# Redesigning a minibinder against a bacterial CTP pyrophosphohydrolase

The starting design is an 82-residue minibinder: MANLSPEERERYVARIRERILPALREALRQIEEGVPPDLSEARAYFAGKTRKRVKEILYRLFPEVFTPEQIQAIVQSLPPRN

Its target is a bacterial CTP pyrophosphohydrolase: MIFVALAILEQDGRFLMQLRDDIPTILYPGVWGLFGGHLEAGESPEIGLKRELKEEINYEAPSLRYFRSYNDDNLSRYLYHVPLTVELEKLVQTEGQDLALLPPDAIRQGEYYSQKINQTRPLGKIHRQILLDFIELEL

Computed backbone of the complex, before any changes:
Amino acid sequence: MIFVALAILEQDGRFLMQLRDDIPTILYPGVWGLFGGHLEAGESPEIGLKRELKEEINYEAPSLRYFRSYNDDNLSRYLYHVPLTVELEKLVQTEGQDLALLPPDAIRQGEYYSQKINQTRPLGKIHRQILLDFIELEL
Amino acid sequence: MANLSPEERERYVARIRERILPALREALRQIEEGVPPDLSEARAYFAGKTRKRVKEILYRLFPEVFTPEQIQAIVQSLPPRN
């Protein structure tokens, strides 16, 4: 069983997402996805998610609120709401092609324009559904 | 890379998997014995990538082969990108 923690990073009703690198050796290549990652051995989801946000975008999450878990046969996903309390310009992305704050309409459409690669790219299906659920239940 | 079909991408992944798995198994054996692991062949496939990205690649290539502890040991044996 593989364990990941993922952040619904939210600012004023918009959601921070990364455009993932388009390489065949990772899951969900070339699509918009949430920030987060694999838990280390013995690591709680909360500690792991804070670590990942620091590593991926240099963000010190002020709080995390558990939302839901989404599970497949071999993958368990812990989802947390995380307030984004800094301006986008203060984030430092270490991997991926782009990052952006996506409005709910982009989530509903399932795609968004990337300024860095000058292309429209889809949202990953699971991460899109998670955000749609969050919008339905919490906004 | 962008021009590869899903089938071509899977064949590419399969070739990498086949090539580096023996090296990763040997490196883990060396780590368990307290000997410096030889990751030279695997390192070529991970050059320039962060430890987070290497961990993602290992989970993609070997989703049911290694434990999280083994993946962590491999990742920690590679030089960091920065």
């Amino acid at each position: 069983m593989i364990f990941v923690a993922l952040a619904i990073l939210e600012q004023d009703g918009r959601f921070l997402m990364q455009l993932r690198d388009d390489i065949p050796t990772i899951l969900y290549p070339g699509v918009w996805g949430l920030f987060g990652g694999h838990l280390e051995a013995g690591e709680s989801p909360e500690i792991g998610l804070k670590r990942e946000l620091k590593e991926e975008i240099n963000y010190e999450a002020p709080s995390l609120r558990y939302f839901r878990s989404y599970n497949d046969d071999n993958l368990s996903r812990y989802l947390y709401h995380v307030p984004l309390t800094v301006e986008l310009e203060k984030l430092v992305q270490t991997e991926g092609q782009d990052l952006a704050l996506l409005p709910p309409d982009a989530i509903r459409q399932g795609e968004y324009y990337s300024q860095k690669i000058n292309q429209t790219r889809p949202l990953g299906k699971i991460h899109r559904q998670i955000l749609l659920d969050f919008i339905e239940l919490e906004l | 890379m962008a021009n590869l079909s899903p089938e071509e991408r899977e064949r590419y992944v399969a070739r990498i998997r086949e090539r580096i798995l023996p090296a990763l198994r040997e490196a883990l054996r060396q780590i368990e014995e307290g000997v410096p692991p030889d990751l030279s062949e695997a390192r070529a496939y991970f050059a320039g990538k962060t430890r987070k990205r290497v961990k993602e690649i290992l989970y993609r290539l070997f989703p049911e082969v290694f434990t999280p502890e083994q993946i962590q040991a491999i990742v920690q044996s590679l030089p960091p990108r920065n």

Every structure and binding outcome here is predicted, and none is measured.

Binder helix 3 supplies much of the interface. Its K52 forms salt bridges with target E52 and E56, its R53 pairs with target D21 and E95, and its Y59 rests against target I2 and H38. Binder R60 lies along T25, I26 and L27 in a target loop, while the binder's N-terminus and helix 1 meet the same loop at P24.

## Round 1: R53F + P63N

R53F + P63N is predicted to be strongly deleterious and is dropped. Binder R53 has salt bridges to target D21 and E95 that a bulky, uncharged ring cannot make, while P63, also in helix 3, only grazes the target. The variant cannot be placed reliably, so neither change can be singled out.

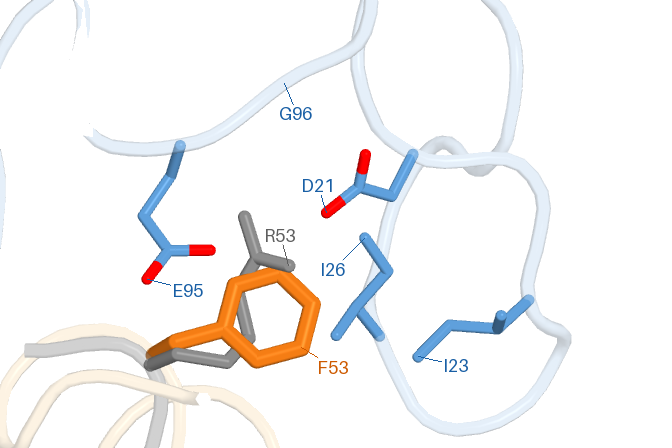
R53F near target D21, I26 and E95, with the old side chain gray, the new one orange and target residues blue. Throughout, dashed lines are the polar contacts of just the one model drawn; the text follows the consensus of the predictions, so the two can differ.

## Round 2: E56Q + P63G

The prediction for E56Q + P63G is beneficial, and both changes enter the parent sequence. Binder residue 56 gives up its salt bridge to target R20, and G63 stays as peripheral as the proline. Binder R60 gains a hydrogen bond to the target P24 backbone, but binder T50 and R81 lose contacts with target E95. These contacts do not readily explain the improvement.

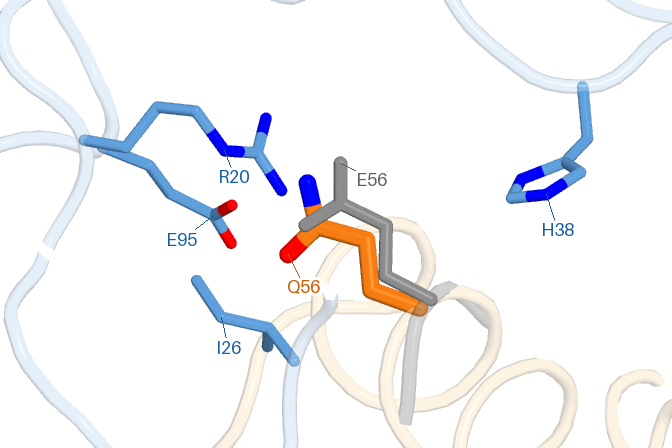
E56Q with target R20, I26, H38 and E95.

## Round 3: K52D + Y59F

K52D + Y59F is rejected, with a strongly deleterious prediction. No dependable binding arrangement emerges. Aspartate puts a short, negative side chain where binder K52 pairs with target E52 and E56, which may suit this acidic patch poorly. However, binder Y59 loses its hydroxyl at the same time.

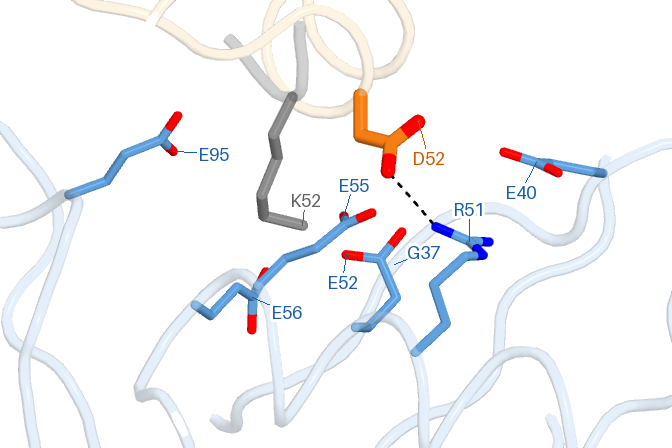
K52D among target E52, E55, E56 and E95.

## Round 4: A2G + Y59F

Together, A2G + Y59F are predicted to be deleterious, so the parent sequence stands. Binder F59 still lies against target I2 and H38, and binder residue 2 still only brushes target D22. The missing hydroxyl or a more flexible N-terminus could be responsible, but the contacts show no cause.

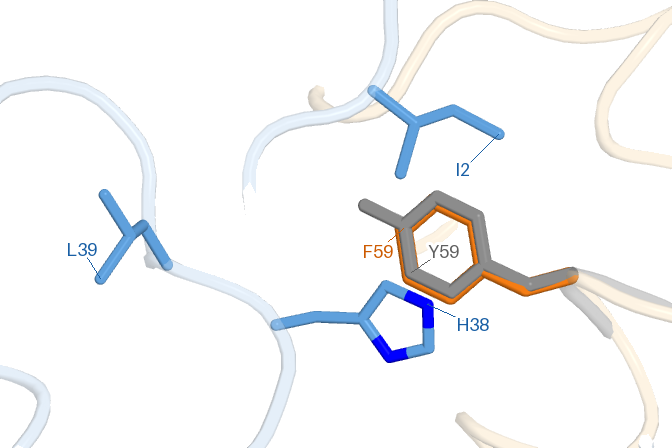
Y59F beside target I2, H38 and L39.

## Round 5: K55R + Q72L

A strongly deleterious effect is predicted for K55R + Q72L, and neither is kept. In the parent sequence, binder K55 sits near the like charge of target R51, and Q72 in binder helix 4 touches target E40. A larger cation near arginine, or a nonpolar group near glutamate, might be unfavorable, though the variant yields no reliable complex to inspect.

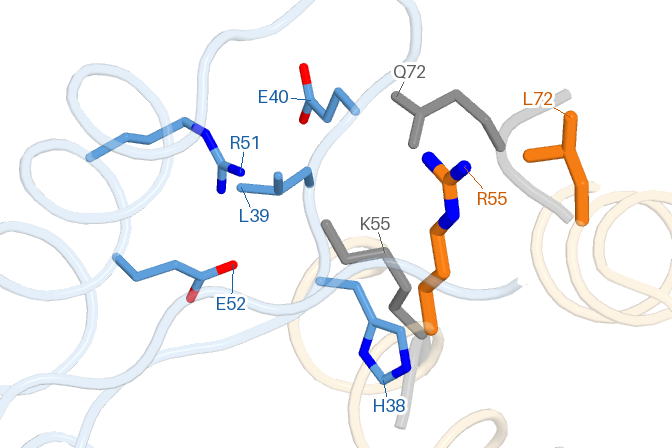
K55R + Q72L with target E40, R51 and E52.

## Round 6: R9A + E69T

R9A + E69T is predicted to be neutral and is not carried forward. Alanine removes the salt bridge from binder R9 to target D22 and most of its packing against target P24. Binder residue 69 skims target A41 either way. In this background, the helix 1 arginine appears dispensable.

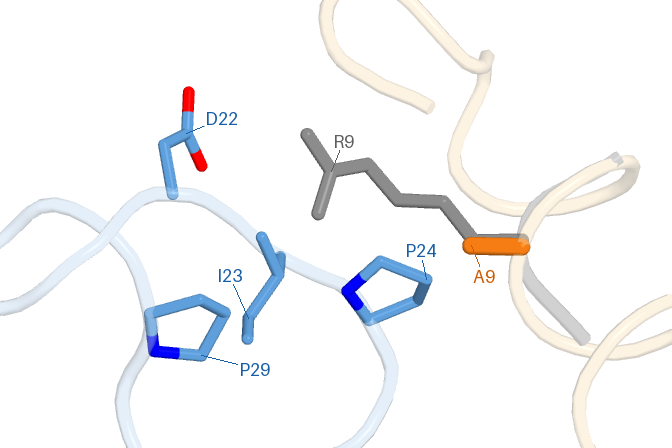
R9A beside target D22, P24 and P29.

## Round 7: R53N + I57L

The pair R53N + I57L is predicted to be strongly deleterious and is discarded. Asparagine lacks the charge and reach that binder R53 brings to target D21 and E95, while leucine reshapes a side chain resting on target T25. Either could disturb the seating of helix 3, and the model finds no convincing placement.

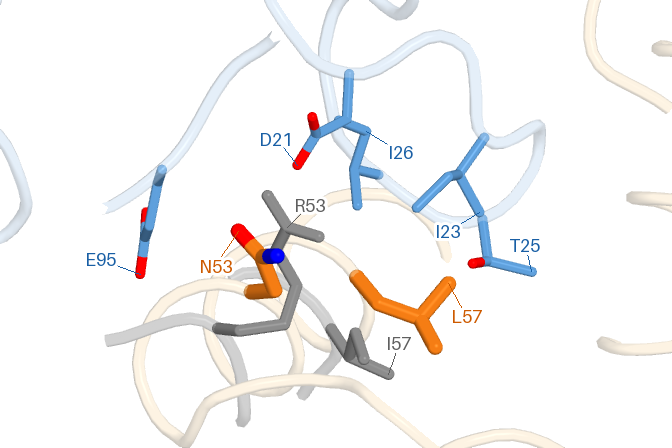
R53N + I57L with target D21, T25, I26 and E95.

## Round 8: R60Y + E64K

R60Y + E64K is predicted to be beneficial and joins the parent sequence. Binder Y60 keeps the packing along target T25, I26 and L27 but drops arginine's hydrogen bond to the P24 backbone. Binder R9 trades its salt bridge with target D22 for hydrogen bonds to the P24 and I26 backbones and contact with P29. Since binder K64 only grazes target N74, the tyrosine seems the likelier contributor, although it is not tested alone.

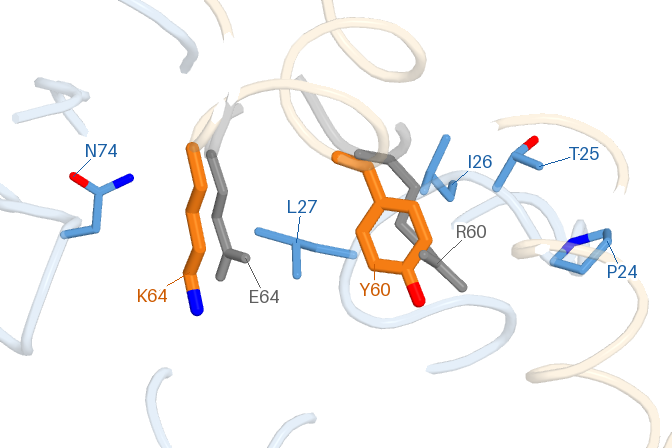
R60Y + E64K with target P24, T25, I26, L27 and N74.

## Round 9: Y60K + L61F

For Y60K + L61F, the prediction is strongly deleterious, and the parent sequence is retained. Binder K60 hydrogen-bonds to the backbone of target P24 and I26, and binder F61 settles against target T25. Meanwhile, binder R9 loses its bonds to those same backbone sites and returns to target D22. The lysine may be competing with R9 for partners.

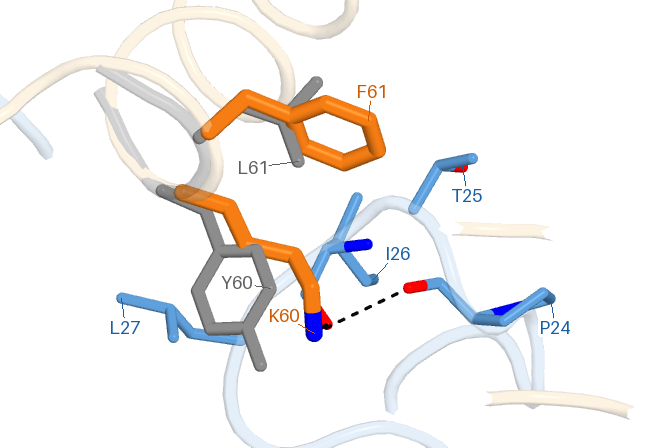
Y60K + L61F along target P24, T25, I26 and L27.

## Round 10: Y60L + G63T

Y60L + G63T is predicted to be strongly deleterious and is set aside. Binder L60 touches the same target residues as tyrosine, and binder T63 adds a hydrogen bond to target N74, but binder R9 slips off target P29. A flat ring may cover the loop better than leucine, or position 63 may prefer glycine.

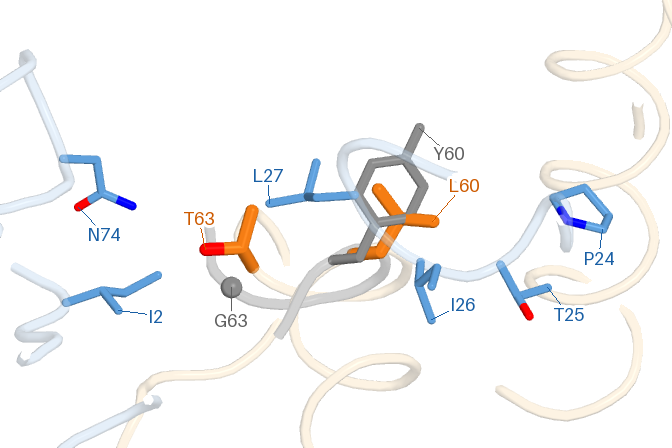
Y60L + G63T with target T25, I26, L27 and N74.

## Round 11: K52E + E69Y

A neutral result is predicted for K52E + E69Y, leaving the parent sequence unchanged. Binder residue 52 loses its salt bridges and now faces a like charge at target E52, but it hydrogen-bonds to the side chain and backbone of target H38. Binder T50 regains contacts with target E95, while binder Y69 finds no lasting partner. The new bonds plausibly offset the charge reversal, and the shorter aspartate of round 3 may be unable to reach that histidine.

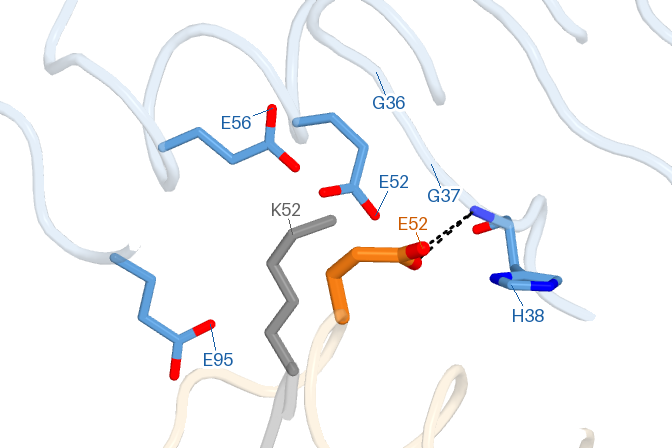
K52E with target G37, H38, E52 and E56.

## Round 12: I16E

I16E is predicted to be beneficial and is carried forward. In binder helix 1, isoleucine hardly reaches target T25, whereas glutamate packs against it. Binder M1 also gains backbone hydrogen bonds with target D22 and contact with P29. This lone change earns the credit, perhaps because a longer, polar side chain suits the threonine and helps seat the N-terminus.

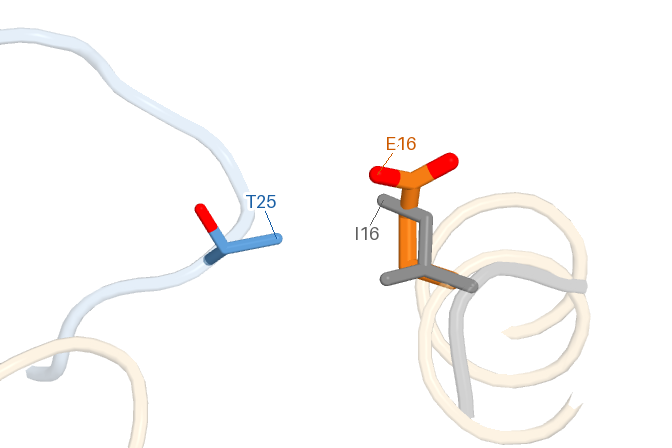
I16E beside target T25.

## Round 13: R9A + Y12F

R9A + Y12F is predicted to be strongly deleterious and is not adopted. Binder F12 preserves the packing on target P24 and T25, but A9 loses the hydrogen bonds to the target P24 and I26 backbones. Binder M1 also loses its bonds to target D22. The contrast with round 6 suggests that R9 matters more once it grips the loop backbone, though the lost hydroxyl of Y12 may contribute.

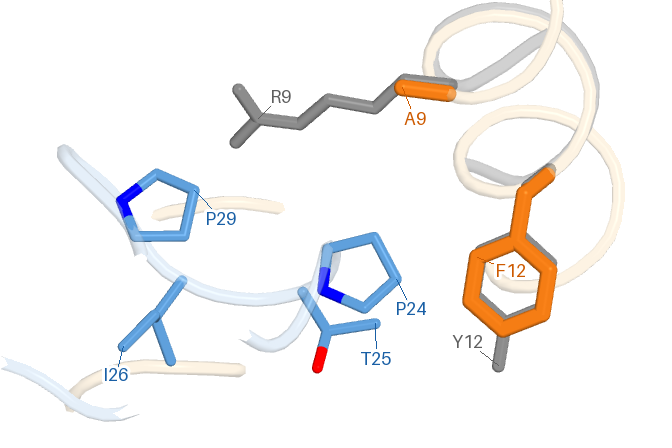
R9A + Y12F with target P24, T25, I26 and P29.

## Round 14: A2P + Y60N

With A2P + Y60N, the predicted effect is strongly deleterious, and both are dropped. Proline has no amide hydrogen, and the backbone hydrogen bonds from binder residues 1 and 2 to target D22 disappear. Binder N60 stays on the loop and bonds to the target T25 backbone, but offers less surface than tyrosine. Either loss could account for the result.

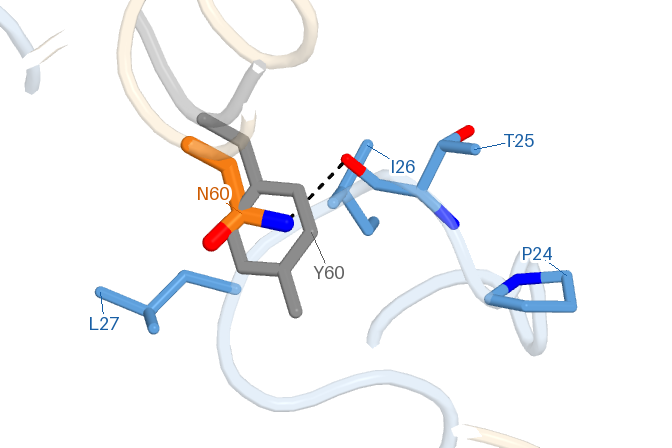
Y60N along target P24, T25, I26 and L27.

## Round 15: R9Y + Y60F

R9Y + Y60F is predicted to be strongly deleterious, so the parent sequence holds. Binder Y9 keeps the hydrogen bond to the target P24 backbone but loses I26 and P29, and the binder's N-terminal contacts thin out. Binder F60 packs on the same residues as tyrosine. A single hydroxyl probably cannot replace arginine's several hydrogen-bond donors, although Y60F may share the blame.

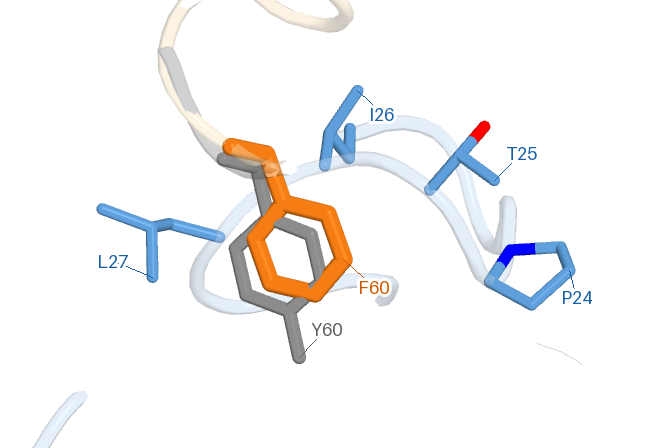
Y60F beside target P24, T25, I26 and L27.

## Round 16: Y60F + L61I

The prediction for Y60F + L61I is deleterious, and the pair is rejected. Both side chains keep their partners in the target loop, yet binder A2 loses its hydrogen bond to target D22 and binder E16 leaves target T25. Removing the hydroxyl or moving the branch at position 61 may subtly shift the fit.

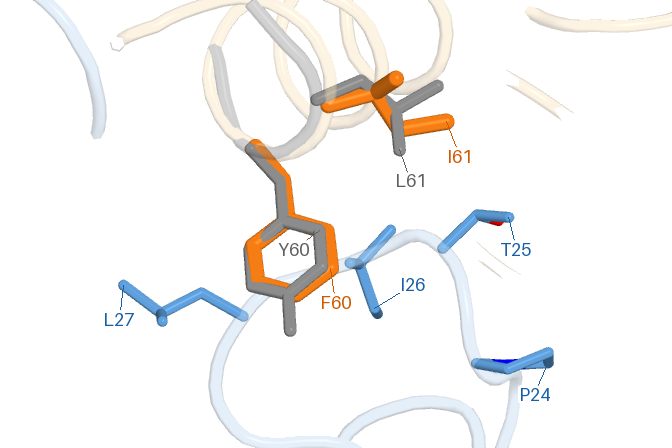
Y60F + L61I with target P24, T25, I26 and L27.

## Round 17: M1S + R53L

M1S + R53L is predicted to be beneficial and becomes part of the parent sequence. Binder L53 gives up the salt bridges to target D21 and E95 and packs against I23 and E95. Binder K52 and Q56 gain contact with target E95 and I26, respectively. Binder S1 still touches target D22, I23 and P24, but without the hydrogen bonds M1 makes. Position 53 evidently needs no charge here, and leucine may fit better than the phenylalanine or asparagine tried earlier, though each comes with a second change.

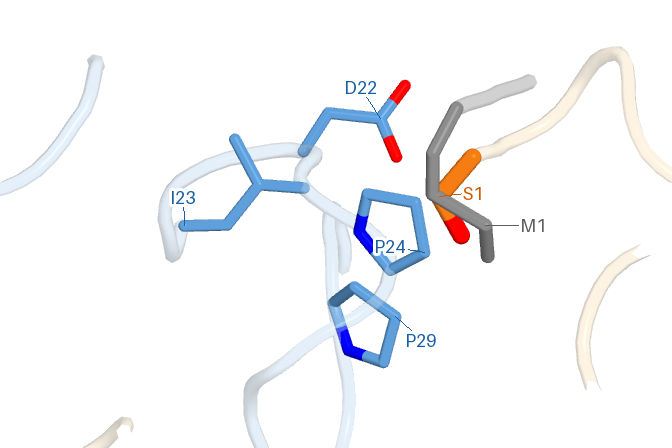
M1S with target D22, I23, P24 and P29.

## Round 18: S1L + K52R

S1L + K52R is predicted to be strongly deleterious and is discarded. Binder L1 keeps serine's contacts. Binder R52 adds a salt bridge to target E55 but loses the hydrogen bond to the target G36 backbone and the packing on E95. Fit may therefore matter more here than an extra charge pair, though an effect of S1L cannot be excluded.

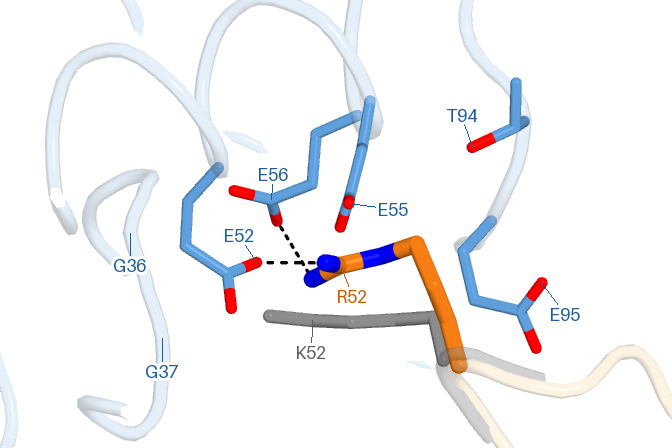
K52R among target G36, E52, E55, E56 and E95.

## The resulting design and what the target favors

The best design comes from round 17: SANLSPEERERYVARERERILPALREALRQIEEGVPPDLSEARAYFAGKTRKLVKQILYYLFGKVFTPEQIQAIVQSLPPRN

It carries M1S + I16E + R53L + E56Q + R60Y + P63G + E64K, a set predicted to be strongly beneficial relative to the start, and its interface is modelled with confidence.

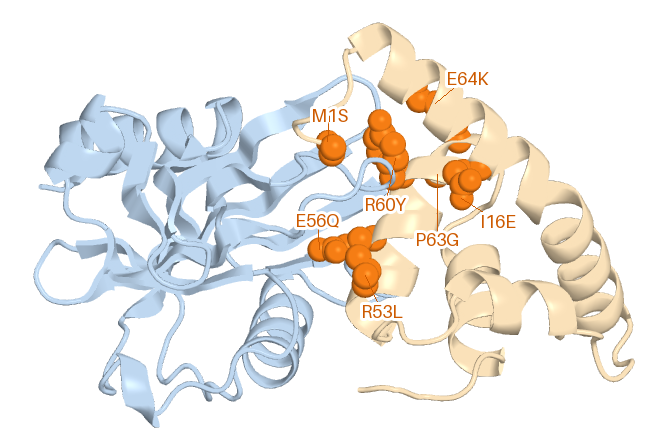
The final complex, with the target pale blue, the binder pale orange and side chains that differ from the start as orange spheres.

The predictions favor a binder that closely covers the target loop from D22 to P29. That means tyrosine at binder position 60 across target T25, I26 and L27, arginine at binder position 9 bonding to the loop backbone, and glutamate at binder position 16 beside target T25. Binder Y12, L61 and an N-terminal backbone able to bond with target D22 complete the grip. Only I16E is tested alone, so the other preferences are inferred from paired changes.

Elsewhere on binder helix 3, the predictions favor leucine at 53 against target I23, glutamine at 56 against target I26, and tyrosine at 59 against target I2 and H38. Lysine at binder position 52 suits the target's acidic patch, although glutamate appears tolerated when it reaches target H38.

They disfavor variants that replace binder Y59 or Y60, remove R9 once it holds the loop backbone, or carry K55R + Q72L. The same goes for variants with proline at binder position 2, aspartate or arginine at 52, and phenylalanine or asparagine at 53. Overall, predicted binding seems to depend more on side-chain fit and well-placed backbone hydrogen bonds than on added salt bridges.